Researcher: The target is a bacterial RelE/ParE family toxin from a type II toxin-antitoxin system.

Target sequence: MTRPILRPRAEDDLVERTRYYRAEGGSDLGERFFNTAIGALDAIGRMPGAGSPRVGEMCGIDGLRVRRVPDFPCGWFYFVAGDRVDVVRLLDDAQDIAAILADIEQP

Starting nanobody sequence: EVQLVESGGGLVQPGRSLTLSCAASGFISDFIALGWYRQAPGKQRELVAAIFSHGTLYADSVKGRFTISRDNAKNSIYLQMNSLRPEDTALYYCAAHGGGSGKLAYWGQGTQVTVSS

Computed backbone of the complex, before any changes:
């Protein structure tokens, strides 16, 4: 089993997005988002290779994979580096993904 | 499997402080996030505080009054609760998230905090 390790920016993304959903739909929605996002991370740890390589291929970023957060318009962006999963961002569909990823430090 | 055991709850007067502790039977460093939740009578459970490798998240109602911390060497998580109010009265649960076992979270049995004059 491969343990996901969140970069500080990915932790900030999770915190910021959780606060956003609390503001939009109250503590129930915020907690549901938080738990669903953690569930997606756990799924990445169980099957690191299942995330889509499509965005990484489109952006020229070797090894980048995306696993979506069910029921929410966002996904975890990560690399598999040896026996580790390096989680770089949690980004939503409305963001300029290519521009954001241009500054990502690769493992 | 990981077991979580909370302690430190009790009956206190408003304005006073309590420290909750949560002892884990496994390594807490194995989890993506550790947290404290609470459930007051007649209300839904709510997240009070969460701690990650580098950051923390607090409910707006407790920010500035409560502090979550962890001691990986002791496999323990803490919640320092200052300036307690009657609305903080609840059963407080420790939780560990994202341990890679397929189980979304591990939960303690809870410790009661009652704030009353």
């Amino acid at each position: 089993m491969t343990r996901p390790i969140l970069r500080p920016r990915a932790e900030d993304d999770l915190v910021e997005r959780t606060r956003y959903y609390r503001a939009e739909g109250g503590s129930d929605l915020g907690e549901r988002f938080f738990n669903t996002a953690i569930g997606a991370l756990d799924a990445i740890g169980r099957m690191p290779g299942a995330g889509s390589p499509r965005v990484g291929e489109m952006c020229g970023i070797d090894g980048l994979r995306v696993r979506r957060v069910p029921d929410f318009p966002c996904g975890w962006f990560y690399f598999v580096a040896g026996d580790r999963v390096d989680v770089v961002r949690l980004l939503d569909d409305a963001q300029d993904i290519a521009a954001i990823l241009a500054d990502i430090e690769q493992p | 499997e990981v077991q979580l055991v909370e302690s430190g709850g009790g009956l206190v007067q408003p304005g006073r402080s309590l420290t909750l502790s949560c002892a884990a039977s496994g390594f807490i460093s194995d989890f993506i996030a550790l947290g404290w939740y609470r459930q007051a009578p007649g209300k839904q459970r709510e997240l009070v505080a969460a701690i990650f490798s580098h950051g923390t998240l607090y409910a707006d109602s407790v920010k500035g009054r409560f502090t979550i911390s962890r001691d990986n060497a002791k496999n323990s998580i803490y919640l320092q609760m200052n300036s307690l109010r009657p609305e903080d009265t609840a059963l407080y649960y420790c939780a560990a998230h994202g341990g890679g076992s397929g189980k979304l979270a591990y939960w303690g049995q809870g410790t009661q905090v009652t704030v009353s004059s």

Modeller: All structures and binding effects here are computed predictions, not measurements.

Researcher: With each chain numbered sequentially, the first mutant is F52V. The binder's F52, in CDR2, rests against the target's E11, L14 and F34. What does valine do?

Modeller: It is predicted to weaken binding. Valine still reaches target L14 and F34 but loses E11, as does the neighbouring binder S53. Despite new contacts elsewhere, the smaller side chain probably leaves this patch underfilled.

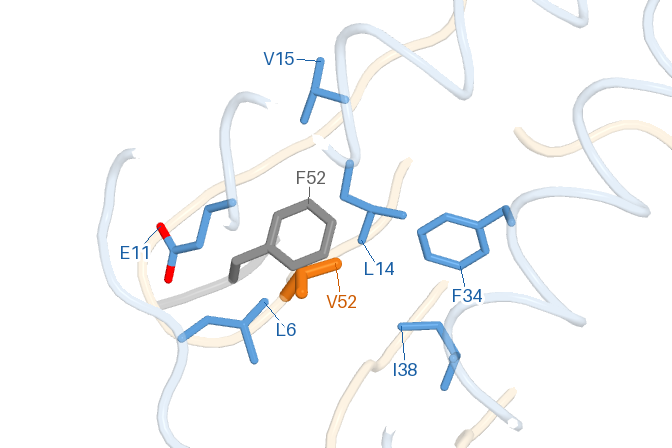
F52V near target E11, L14 and F34, with the old side chain gray, the new one orange and target residues blue. Only one of the repeated predictions is pictured each time, with dashes for its possible hydrogen bonds; the text goes by what most predictions agree on, which may be fewer bonds.

Researcher: What about F52N, L57N and G99Q together? Besides F52, this replaces CDR2's L57, which lies on target V15, T18 and R19, and CDR3's G99, which grazes target D42.

Modeller: That is expected to be a much weaker binder. It has no reliable docked position to read contacts from. Losing two hydrophobic side chains may be responsible, but no single edit can be blamed.

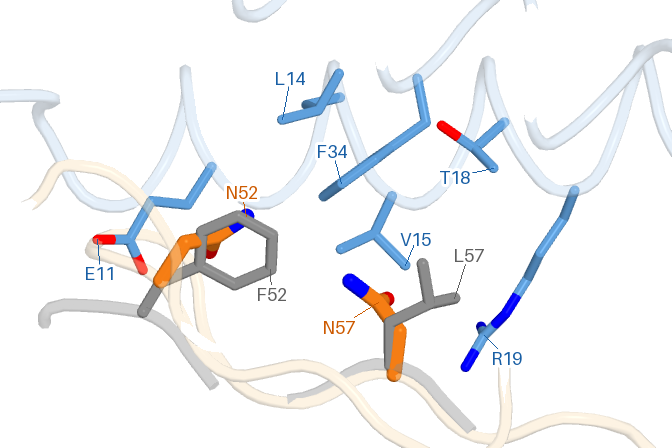
L57N and F52N laid onto the earlier design's pose, near target L14, V15, R19 and F34.

Researcher: And G99D alone, at that glancing contact with target D42?

Modeller: Predicted affinity is essentially unchanged, so the starting design remains the current lead. The aspartate sits near the like-charged target D42, and binder R45 loses its salt bridge to target E31. A new backbone hydrogen bond between binder Y58 and target R22 may compensate.

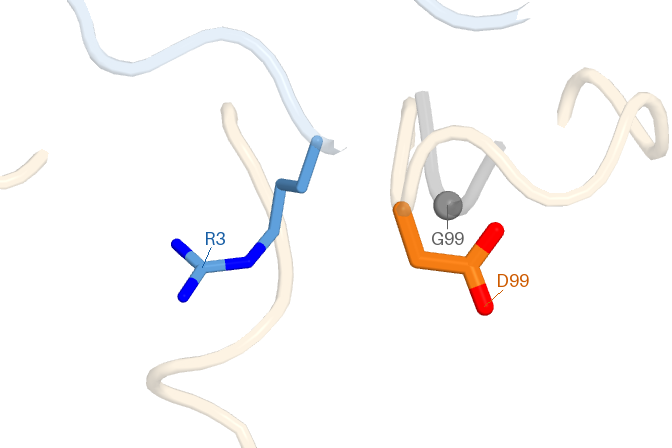
G99D, shown with target R3.

Researcher: Does F52T suit the spot where phenylalanine meets target E11, L14 and F34?

Modeller: The edit is expected to reduce affinity. The mutant's placement is uncertain, but as with valine, a short branched side chain may fill too little space.

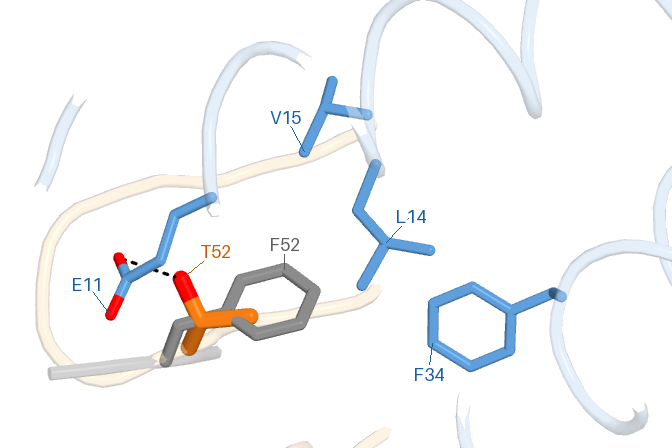
F52T beside target E11, L14, V15 and F34.

Researcher: Next are G55D, A59S and S101P. In CDR2, G55 makes a backbone hydrogen bond to target E11 and A59 brushes target R22. In CDR3, S101 just reaches target D42.

Modeller: Binding is predicted to stay about level, and the edits are not kept. Binder D55 touches target V15 but approaches the negative D12, while binder S59 changes little. Binder P101 meets target M1 and R46, but G100 loses its bond to target D42. Gains and losses may cancel.

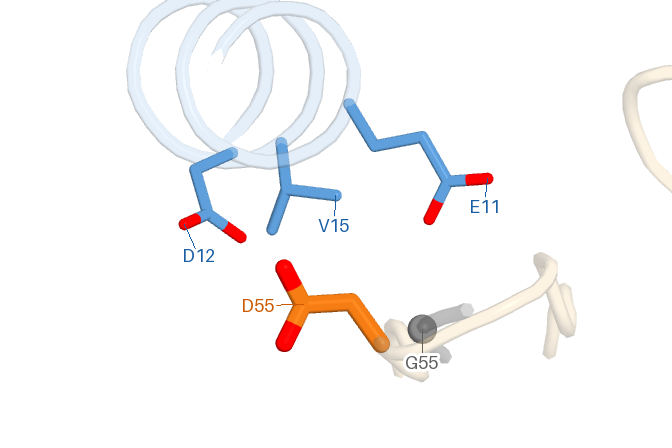
G55D near target E11, D12 and V15.

Researcher: F31E changes a CDR1 residue that only skims target R3. Does it matter?

Modeller: Yes, it is predicted to weaken binding. The glutamate finds no lasting partner, and binder R45 loses its salt bridge to target E31, though other contacts appear. These shifts don't clearly explain the result.

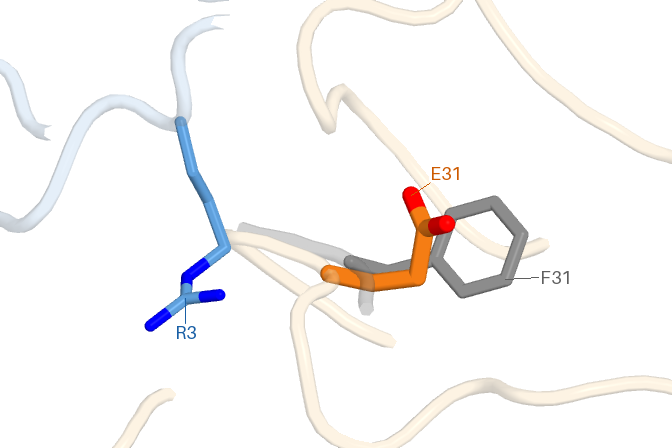
F31E, shown with target R3.

Researcher: How about G100Y in CDR3, where the glycine backbone hydrogen bonds to target D42?

Modeller: A weaker binder is expected. Tyrosine trades that bond for contact with target M1. Hydrogen bonds form elsewhere, but binder H97 leaves target F34 and the R45 salt bridge goes. The loop may need glycine's flexibility.

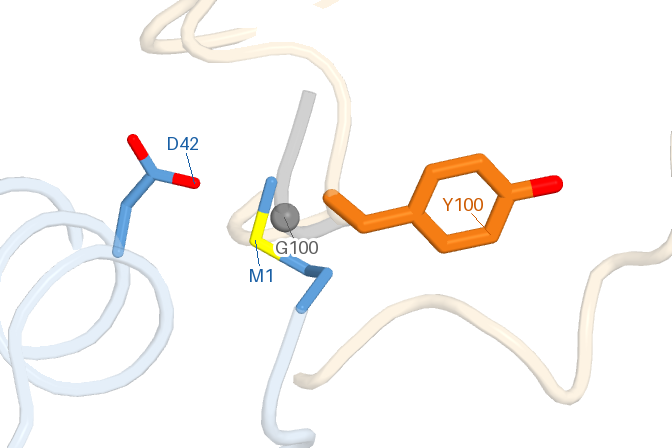
G100Y near target M1 and D42.

Researcher: L57D puts a charge where leucine lies against target V15, T18 and R19. What follows?

Modeller: It is expected to enhance affinity greatly, and this mutant becomes the current lead. Aspartate keeps contact with target V15 and forms salt bridges with R19 and R22, while binder H54 gains a hydrogen bond to target E11. The two arginines probably favor a negative partner over a purely hydrophobic one.

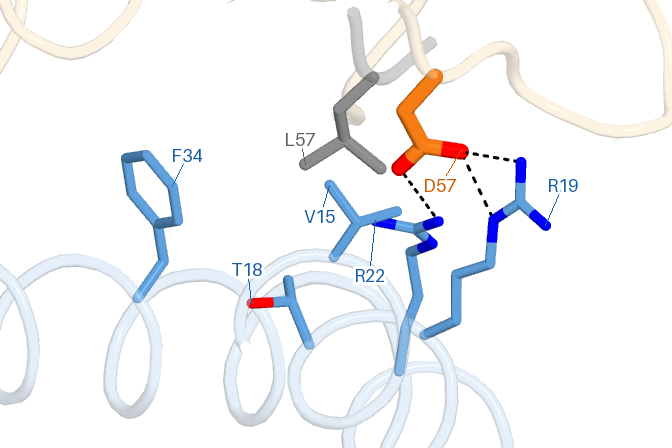
L57D among target V15, T18, R19 and R22.

Researcher: On that background, consider D30R, A33W and S53K. CDR1's D30 and A33 now have only marginal contact with target R3 and F34 respectively, and CDR2's S53 bonds through its backbone to target E11.

Modeller: Together they are predicted to weaken binding sharply. Binder R30 makes a backbone hydrogen bond to target R3 and W33 meets target F34, but K53 scarcely reaches target E11. Binder F52 loses target F34, and G55 loses its bond to target E11, suggesting that CDR2 is displaced.

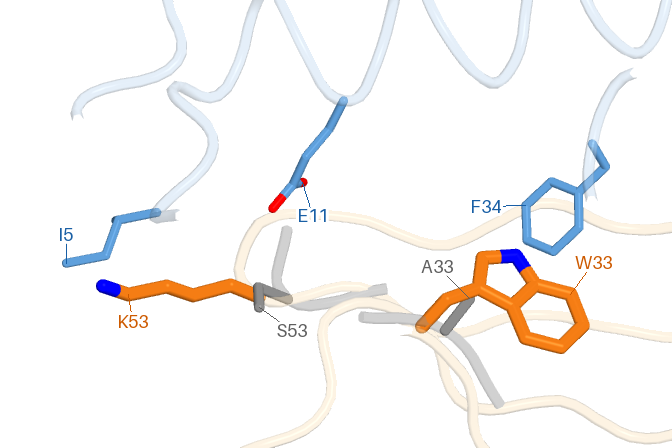
A33W and S53K near target I5, E11 and F34.

Researcher: What does A33W do alone, given that alanine hardly reaches target F34?

Modeller: It too is expected to reduce affinity greatly. Tryptophan contacts target L14, V15 and F34, yet binder F52 again loses target F34, G55 its bond to target E11, and I32 its contact with target I38. The rings of W33 and F52 may be competing for one space.

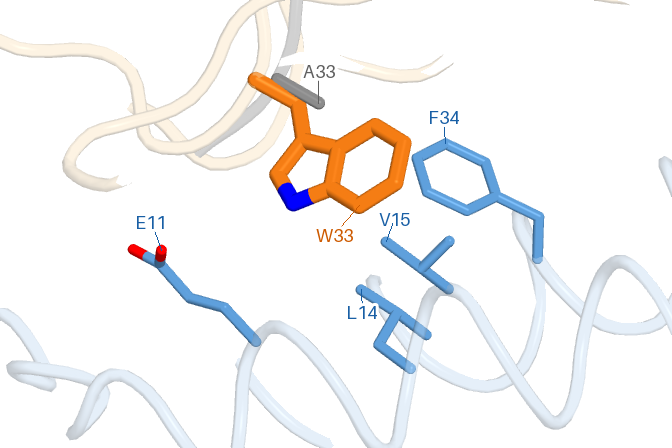
A33W beside target E11, L14, V15 and F34.

Researcher: And D57W, replacing the aspartate that touches target V15 and pairs with R19 and R22?

Modeller: That is expected to be a far weaker binder. Tryptophan retains target V15 but makes neither salt bridge, so bulk apparently cannot stand in for charge here.

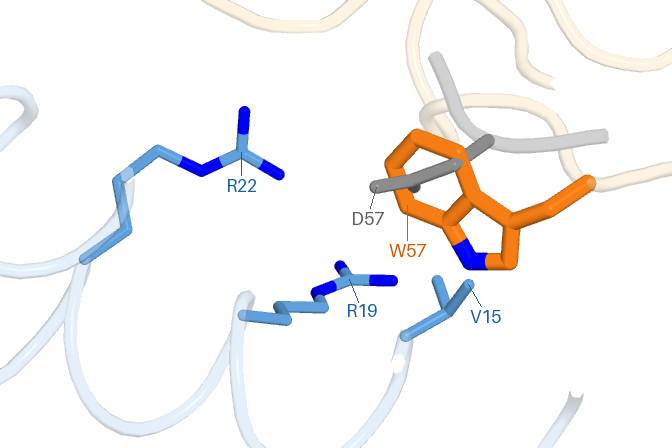
D57W near target V15, R19 and R22.

Researcher: In CDR2, H54 sits against target P8 and E11, and hydrogen bonds to E11 through both backbone and side chain. What about H54F?

Modeller: The edit is predicted to weaken binding. Phenylalanine preserves the packing and the backbone bond, but its ring cannot make histidine's hydrogen bond, which is the likely cost.

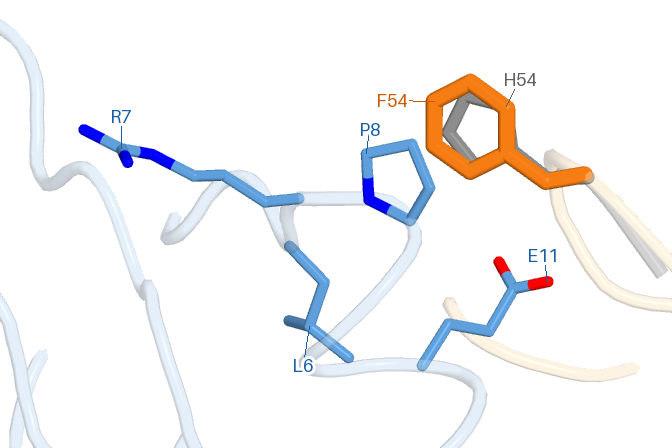
H54F beside target L6, R7, P8 and E11.

Researcher: Now take D30R, A33W and F52M. Binder D30 and A33 lightly touch target R3 and F34, while F52 contacts target E11, V15 and F34.

Modeller: This combination is predicted to strengthen binding, and all three edits join L57D in the current lead. Binder W33 covers target L14 and F34, M52 keeps target E11 and V15, and R30 makes a backbone hydrogen bond to target R3. Flexible methionine plausibly leaves room for tryptophan where a rigid ring does not.

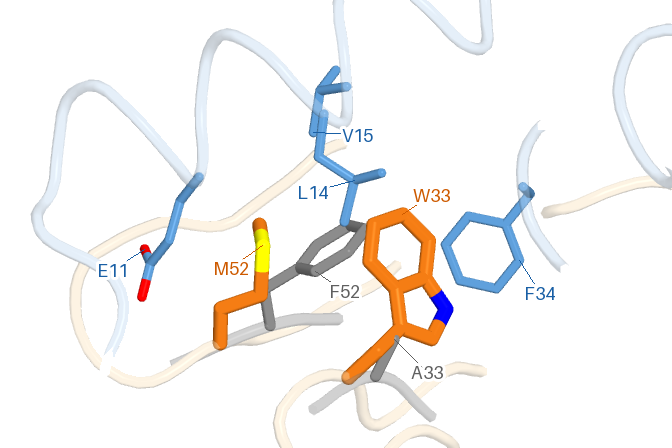
F52M and A33W with target E11, L14, V15 and F34.

Researcher: What if M52F restores the ring, where methionine now lies along target E11 and V15?

Modeller: That is expected to reduce affinity steeply. Phenylalanine touches the same residues, but binder H54 and G55 lose their backbone bonds to target E11, although other hydrogen bonds appear. This isolates methionine's contribution and supports the idea that two large rings crowd CDR2.

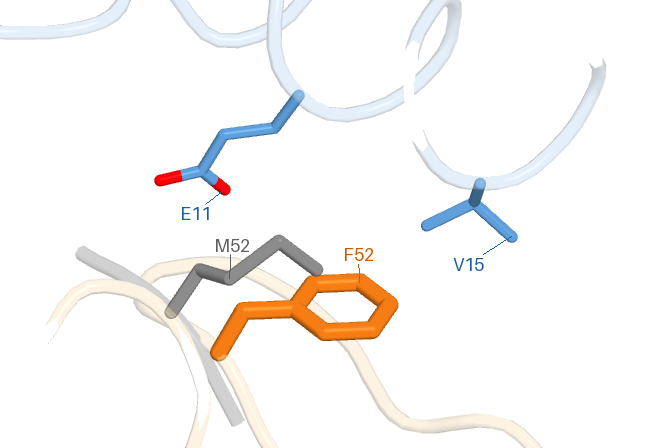
M52F beside target E11 and V15.

Researcher: Consider W33A, M52L and D57L. Binder W33 contacts target L14 and F34, M52 contacts target E11 and V15, and D57 touches target V15 and pairs with R19.

Modeller: The mutant is expected to be a weaker binder. Alanine keeps only target F34, and binder L52 only target E11. Binder L57 rests on target V15, T18 and R19 without a salt bridge. Reduced packing and lost charge pairing could both contribute.

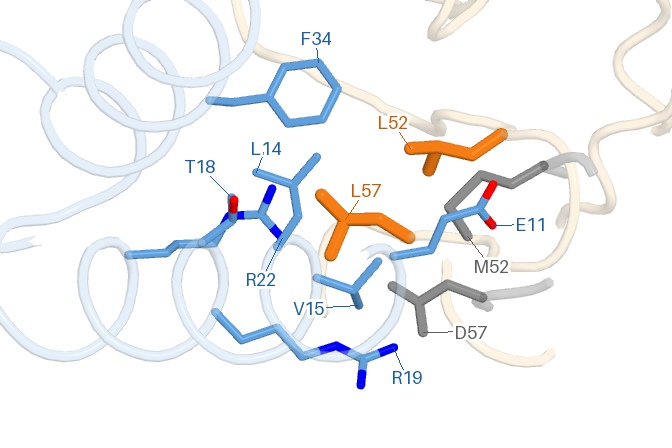
D57L and M52L near target E11, V15, T18 and R19.

Researcher: In CDR3, H97 leans on target F34 and I38. How does H97Y fare?

Modeller: It is expected to enhance affinity and is carried into the current lead. Tyrosine keeps target F34 but not I38, while binder L104 gains contact with target N35. The larger ring may seat CDR3 better, though the contacts alone don't establish why.

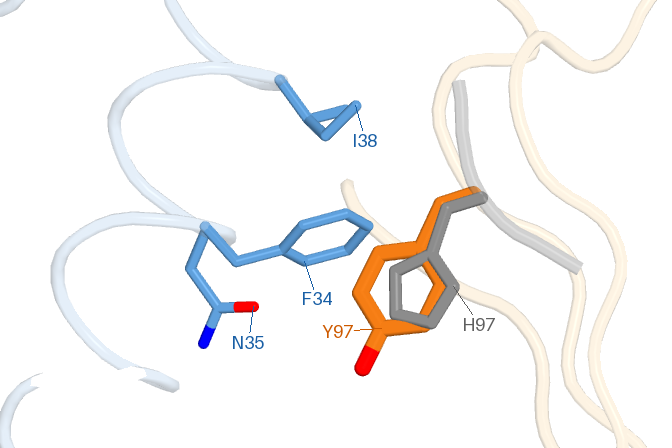
H97Y beside target F34, N35 and I38.

Researcher: What of D57Y, G99R and G100R? Binder D57 meets target V15 and R19, G99 grazes target D42, and G100 now only brushes target M1 and D42.

Modeller: They are predicted to weaken binding severely, and no dependable arrangement of the complex emerges. Removing the salt bridge to target R19 is a plausible cause, as with D57W, but replacing two loop glycines may also hurt.

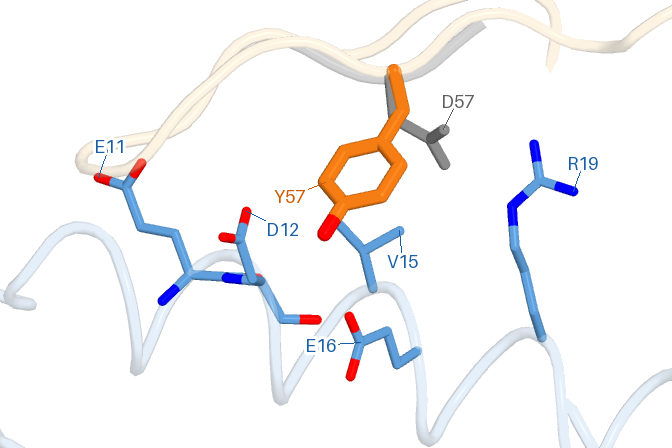
D57Y laid onto the earlier design's pose, near target V15, E16 and R19.

Researcher: L104N changes a CDR3 leucine that rests against target N35 and I38. What happens?

Modeller: It is expected to reduce affinity. Asparagine still touches target I38 and hydrogen bonds to both the backbone and side chain of target N35. Those bonds may not repay the cost of taking a polar group out of water.

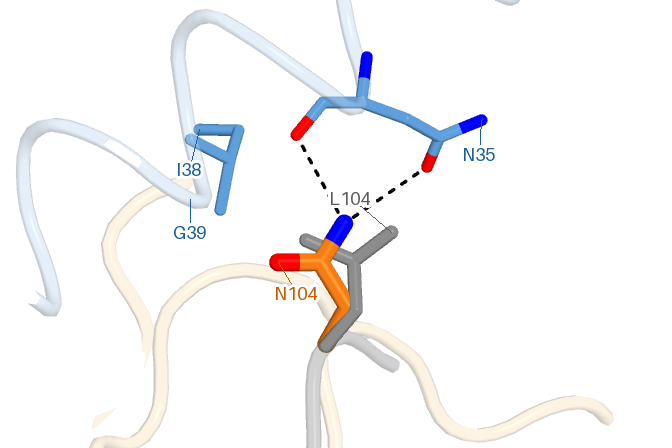
L104N near target N35, I38 and G39.

Researcher: And W33A alone, with the tryptophan now spanning target L14, V15 and F34?

Modeller: A much weaker binder is expected. Alanine only just reaches target F34, and binder H54 loses a hydrogen bond to target E11. With methionine at binder position 52, probably nothing large is left to cover this hydrophobic patch.

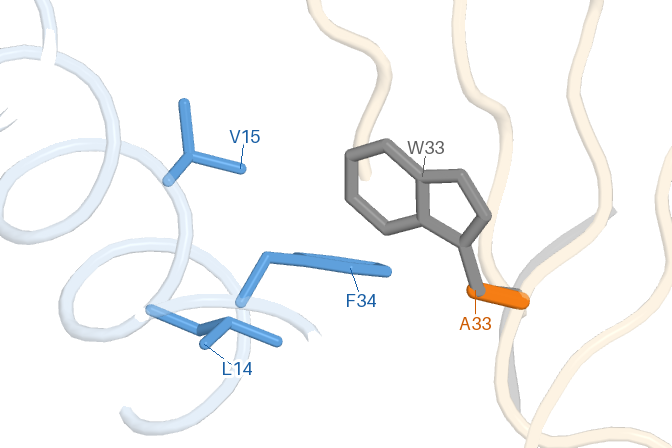
W33A beside target L14, V15 and F34.

Researcher: Which design is best overall?

Modeller: The one carrying D30R, A33W, F52M, L57D and H97Y. It is expected to be a much stronger binder than the starting nanobody, and its interface is predicted with confidence.

Final sequence: EVQLVESGGGLVQPGRSLTLSCAASGFISRFIWLGWYRQAPGKQRELVAAIMSHGTDYADSVKGRFTISRDNAKNSIYLQMNSLRPEDTALYYCAAYGGGSGKLAYWGQGTQVTVSS

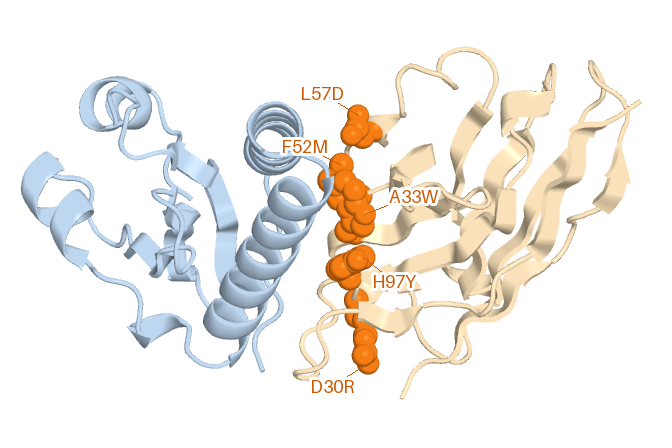
The whole final complex, with the target pale blue, the binder pale orange and side chains that differ from the start as orange spheres.

Researcher: So what does this target want from a binder?

Modeller: The predictions favor one large aromatic side chain from binder position 33 or 52 over the target's L14, V15 and F34. W33 with a flexible M52 does best. Large rings at both positions, or at neither, are disfavored. They also favor aspartate at binder position 57, facing target R19, over leucine or an aromatic residue.

Around target E11, the preferred arrangement keeps the backbone hydrogen bonds from binder residues 53 to 55, with a side chain at 54 that can also hydrogen bond, as histidine does. In CDR3, the predictions favor tyrosine at 97 against target F34, and hydrophobic leucine over asparagine at 104 against target N35 and I38. They argue against glutamate at binder position 31 and bulk at 100. Binder R30 is never changed alone, so its own value is unknown.